Client: The target is a DRBM domain-containing protein from Coniophora puteana.

Target sequence: MAEKKLPLHQAQNTGMPNGQHNKMDLNNFLQSLPNGSLLKASGASWGMAEKGPDHDRIWRATLTIAGRTWHGEARTKRDAEDVAAAEALAALKNQ

Starting minibinder: SSIYVEGLSDAELENVIASLRDVITNTATSIYEKETGADGDGDADPDDIALLKQQLQNPQEQLQYQQDLLRRRRAAA

Co-folded model of the target and the binder:
């Protein structure tokens, strides 16, 4: 059914932490859409906010695409963004 | 609520274009802050910067596409 697909540039980028694969996949997904599609046309907008006390801070990333928003929280900005990207990918690939 | 930008009014298309400009500006600012260390994160990873630069390709192409679409509409009006 599905063929195995490995992006060559991604395979060459072996230093990529686990927390960025969903952001890269989201970018690739949006780039695969037709030029006129609203999802591609609106682009992905990112916001970031810090939460929590001084020694236990949490980051909250907000991802907006075509008026829809997803959120991710984690101890790093990178991981927070990747959580939000995973949520968006799941939603967008289902419709 | 159109699936394609060609179905948007001029005002709706202007809003999408403005949103794209914000995306490009915010991404470029993030790249600058990571390259200079101004984000306060001290551990700028070259792979993070490369990903952000890759993320600019689609919005820049889309901005050009949509500005051209709006220009053509106004020329036909």

Consultant: The structures are computed, so every effect on binding is a prediction, not a measurement.

Client: What happens with binder Asp48 to Met?

Consultant: It is predicted to be very harmful. Asp48, in the binder's second helix, forms a salt bridge with target Arg78 and a hydrogen bond to target Gln20. With methionine, no reliable binding arrangement emerges, plausibly because the arginine loses a negatively charged partner.

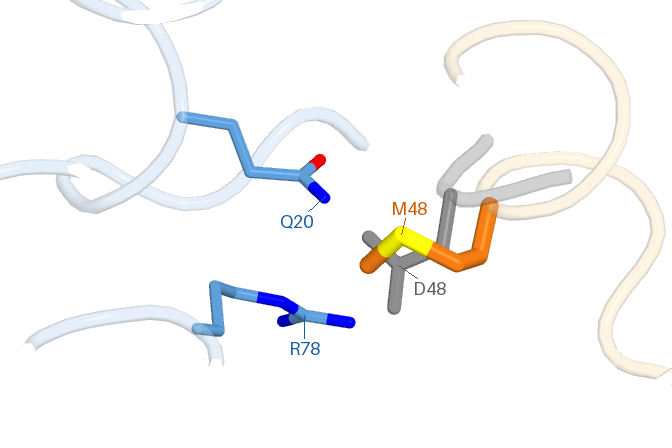
Binder Asp48 to Met, overlaid on the earlier pose, with the old side chain gray, the new one orange, and target Gln20 and Arg78 blue. The close-ups each come from a single predicted structure, whose polar contacts are dashed; the description keeps to bonds found in a majority of the models.

Client: And Gln62 to Trp, in the same helix?

Consultant: That candidate scores far below the starting design. Gln62 hydrogen-bonds to target Asn35, including its backbone, and rests against target Lys40 and Ala41. Tryptophan leaves the binder's placement uncertain, probably because its bulky ring cannot reproduce the amide's bonds.

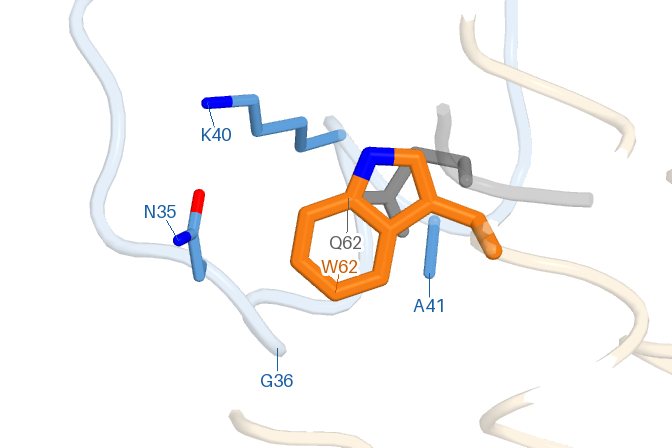
Binder Gln62 to Trp, with target Asn35, Gly36, Lys40 and Ala41.

Client: What about Leu51 to Lys?

Consultant: It is predicted to be strongly harmful. Leu51, also in the second helix, sits against target Gln20, Lys23 and Met24. The candidate has no convincing bound model. Lysine would bring a positive charge near target Lys23 and give up leucine's branched, nonpolar surface, and either could matter.

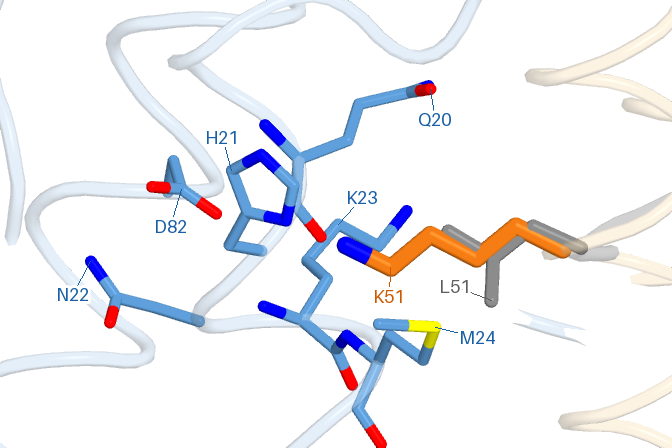
Binder Leu51 to Lys, overlaid on the earlier pose, with target Gln20, Lys23 and Met24.

Client: How does Leu20 to Arg fare, in the binder's first helix?

Consultant: It scores far below the starting design. Leu20 makes a nonpolar contact with target Ala41, and with arginine the complex becomes doubtful. A long, charged side chain is probably a poor match for alanine's methyl group.

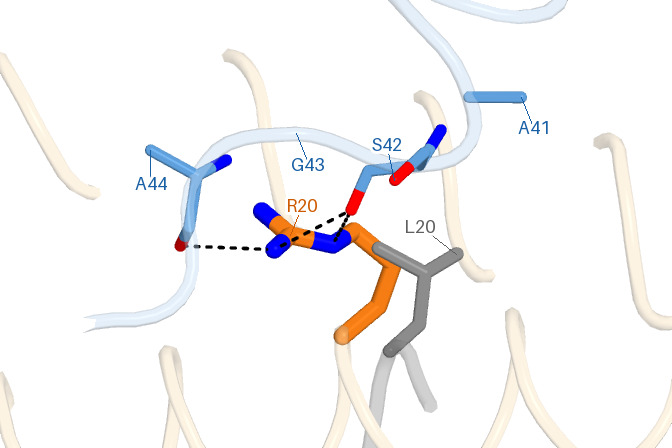
Binder Leu20 to Arg, with target Ala41, Ser42, Gly43 and Ala44.

Client: What does Leu8 to Ala do?

Consultant: The substitution is predicted to be very harmful. Leu8 lies in a binder loop and only grazes target Leu38, yet shortening it leaves no dependable placement. So slight a contact doesn't explain the result.

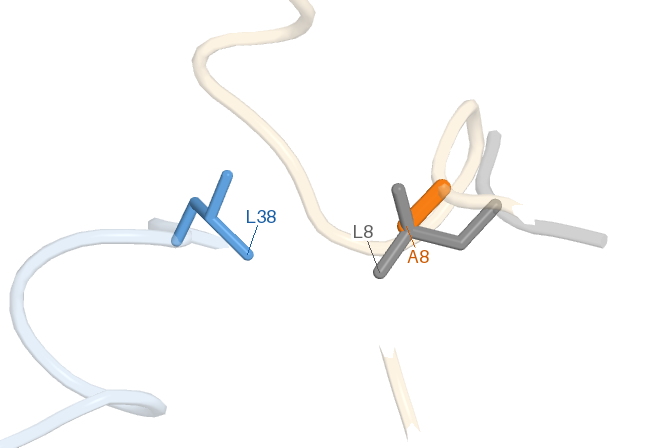
Binder Leu8 to Ala, with target Leu38.

Client: And Asp48 to Asn?

Consultant: This scores far below the starting design too. Asparagine is close to aspartate in size and can still hydrogen-bond, but the bound model is unreliable. That points to the negative charge facing target Arg78 as the important feature.

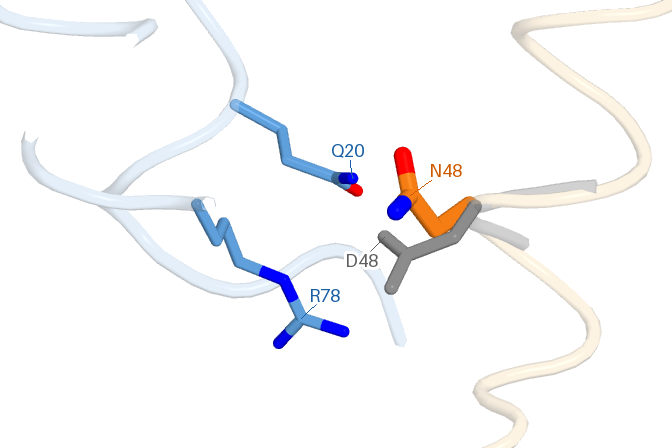
Binder Asp48 to Asn, overlaid on the earlier pose, with target Gln20 and Arg78.

Client: What about Leu20 to Lys?

Consultant: It is predicted to be highly harmful, so the starting design remains the best so far. As with arginine, no clear binding arrangement appears, which suggests that the spot beside target Ala41 disfavors long, positively charged side chains.

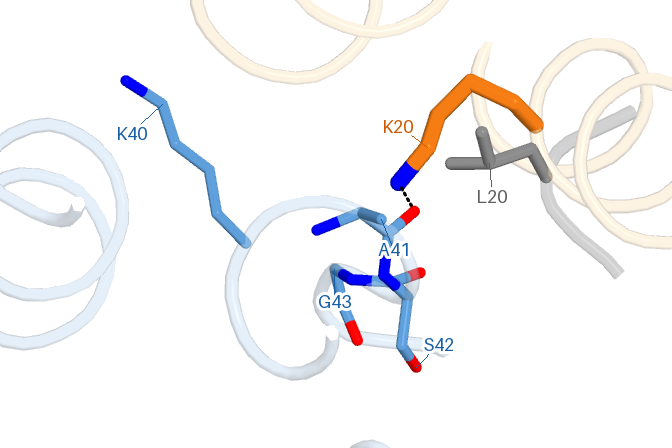
Binder Leu20 to Lys, with target Lys40, Ala41, Ser42 and Gly43.

Client: How about Tyr65 to Phe, in the binder's second helix?

Consultant: This candidate scores above the starting design and becomes the best design so far. Both rings lie against target Asn35, so that contact does not need the hydroxyl. Elsewhere, binder Val5 gains contact with target Leu38 and binder Val16 with target Ala41, while binder Gln66 loses its hydrogen bond to the backbone of that alanine. The benefit may come from a small shift that improves nonpolar packing.

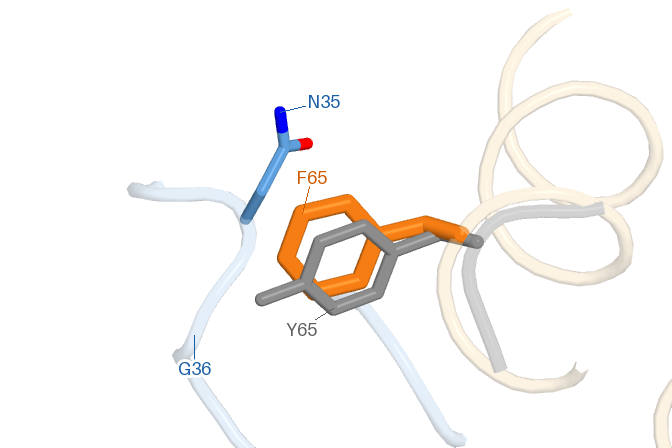
Binder Tyr65 to Phe, with target Asn35 and Gly36.

Client: With Phe65 carried forward, what does Ile3 to Leu do?

Consultant: It is predicted to be harmless, but brings no gain and is not kept. Either residue in this binder loop makes a backbone-to-backbone hydrogen bond with target Leu38. That bond uses no side-chain atoms, which probably explains the tolerance.

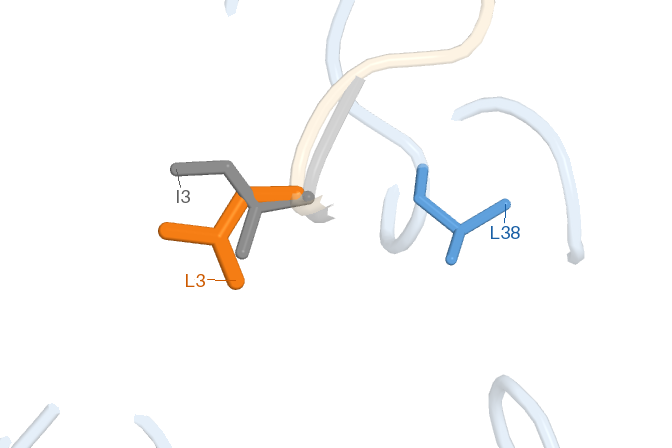
Binder Ile3 to Leu, with target Leu38.

Client: And Val23 to Ile, in the binder's first helix?

Consultant: That is predicted to be very helpful, and the candidate becomes the best design so far. Val23 contacts target Ala44 and Ser45, where a loop meets a strand. Isoleucine keeps those contacts and also reaches target Gly43. It retains valine's branch next to the backbone and adds a carbon, which seems to fill space beside these small residues.

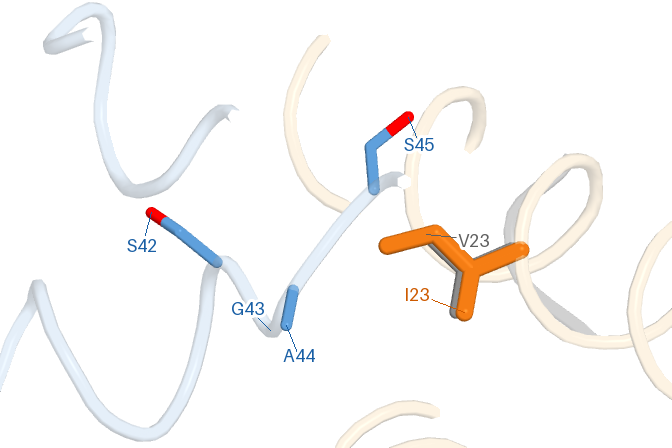
Binder Val23 to Ile, with target Ser42, Gly43, Ala44 and Ser45.

Client: With Ile23 and Phe65 in place, what about Asp48 to Glu?

Consultant: It scores far below the best design so far. In that design, Asp48 still forms its salt bridge with target Arg78, though no longer the hydrogen bond to target Gln20. Glutamate preserves the charge but is one carbon longer, and the binder cannot be placed reliably. Together with methionine and asparagine, this suggests that both charge and reach matter.

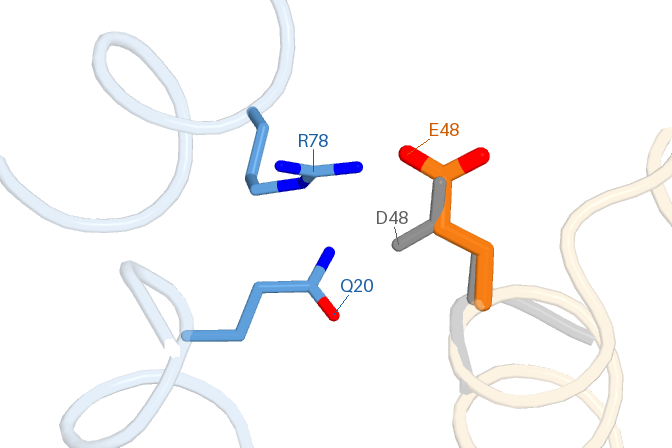
Binder Asp48 to Glu, overlaid on the earlier pose, with target Gln20 and Arg78.

Client: How does Leu20 to Phe do?

Consultant: It is predicted to be very harmful. Leucine's fit against target Ala41 gives way to an uncertain complex. Phenylalanine is nonpolar, so charge alone cannot explain the losses at this position. Arginine, lysine and phenylalanine all extend farther than leucine, so size and shape are likely constraints.

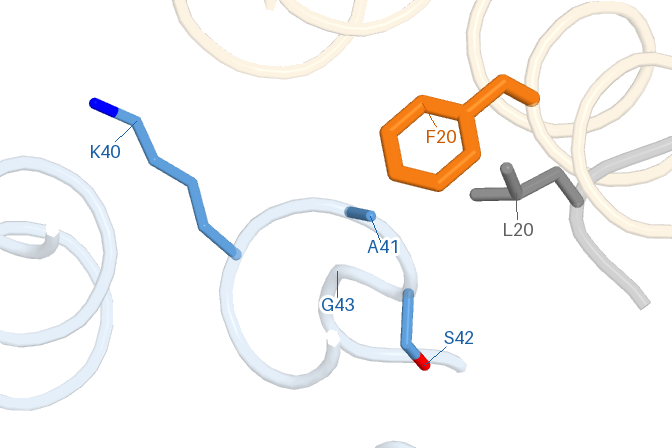
Binder Leu20 to Phe, with target Lys40, Ala41, Ser42 and Gly43.

Client: What about Gln54 to Asp, in the binder's second helix?

Consultant: It scores about level with the best design so far and is not adopted. Gln54 hydrogen-bonds to target Asn28, whereas the shorter aspartate only brushes target Asn27 and Gln31. Meanwhile, binder Asn58 gains packing against target Lys40. The hydrogen bond may contribute little, or the new contact may offset its loss.

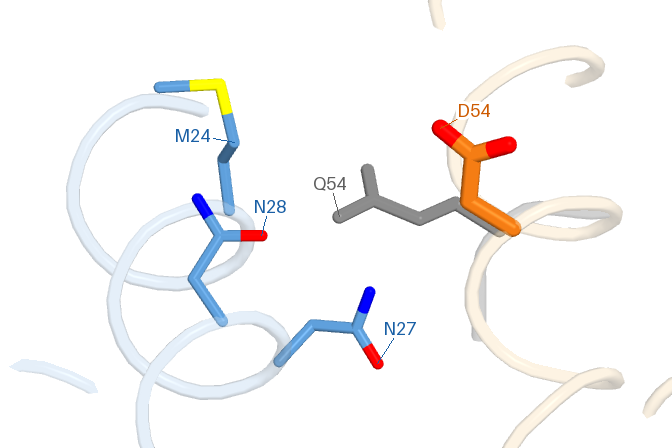
Binder Gln54 to Asp, with target Met24, Asn27 and Asn28.

Client: And Ile3 to Leu, now that the binder has Ile23?

Consultant: Again it is predicted to be harmless, with no real gain, so Ile3 stays. The backbone hydrogen bond to target Leu38 persists with either side chain.

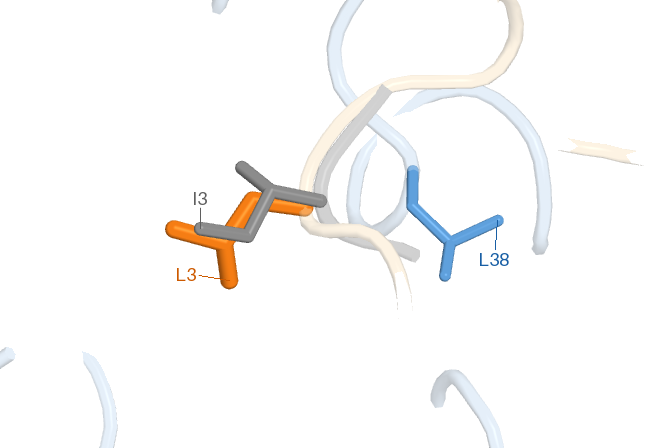
Binder Ile3 to Leu, with target Leu38.

Client: How does Leu51 to Lys fare in this design?

Consultant: It scores far below the best design so far. Leucine still nestles against target Gln20, Lys23 and Met24, and lysine again yields no trustworthy placement. The improvements elsewhere apparently cannot compensate for a charge on this patch.

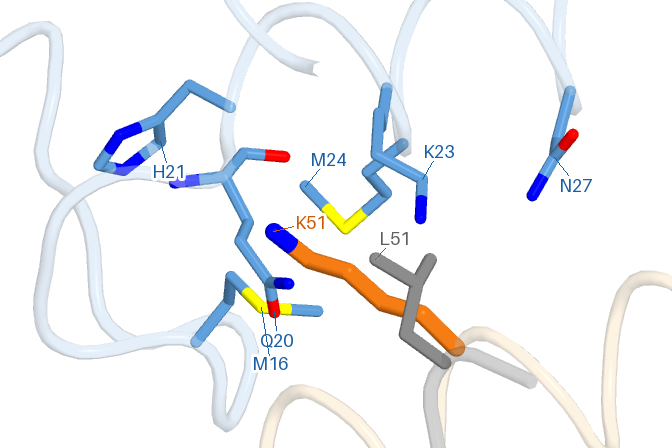
Binder Leu51 to Lys, overlaid on the earlier pose, with target Gln20, Lys23, Met24 and Asn27.

Client: What about Ile23 to Leu?

Consultant: It is predicted to be harmful, so Ile23 stays. Leucine keeps the contacts with target Gly43 and Ala44 but loses the one with target Ser45. The side chains have the same atoms, but leucine branches farther from the backbone. Since valine also touches Ser45, branching near the backbone probably supports that contact.

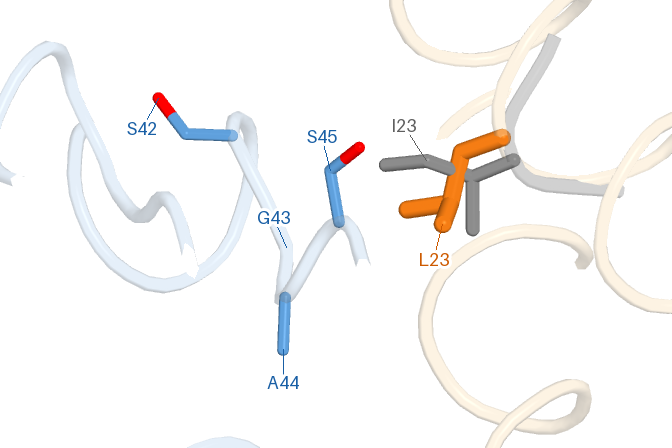
Binder Ile23 to Leu, with target Ser42, Gly43, Ala44 and Ser45.

Client: Which design is best overall?

Consultant: The one combining Val23 to Ile and Tyr65 to Phe. It scores far above the starting design, and its interface is predicted with confidence.

Its sequence is: SSIYVEGLSDAELENVIASLRDIITNTATSIYEKETGADGDGDADPDDIALLKQQLQNPQEQLQFQQDLLRRRRAAA

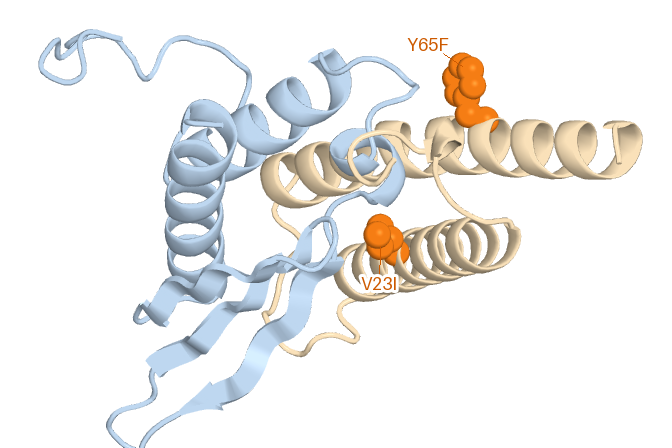
The whole final complex, with the target pale blue, the binder pale orange, and binder Ile23 and Phe65 as orange spheres.

Client: So what does this target want from a binder?

Consultant: The predictions favor closely fitted aliphatic side chains on the binder's first helix: Leu20, joined by Val16, against target Ala41, and Ile23 across target Gly43, Ala44 and Ser45.

On the second helix, they favor a short acid, Asp48, facing target Arg78, which also pairs with binder Asp45. They also favor nonpolar Leu51 against target Gln20, Lys23 and Met24, and both the Gln62 amide and the Phe65 ring at target Asn35. In the binder's opening loop, positions 3 and 5 supply backbone hydrogen bonds to target Leu38 and Gly36, and Leu8 is worth keeping, though the reason is unclear.

The binder appears to tolerate leucine at 3 and aspartate at 54. The predictions argue against positive or bulky aromatic residues at 20, leucine at 23, neutral or longer side chains at 48, lysine at 51 and tryptophan at 62.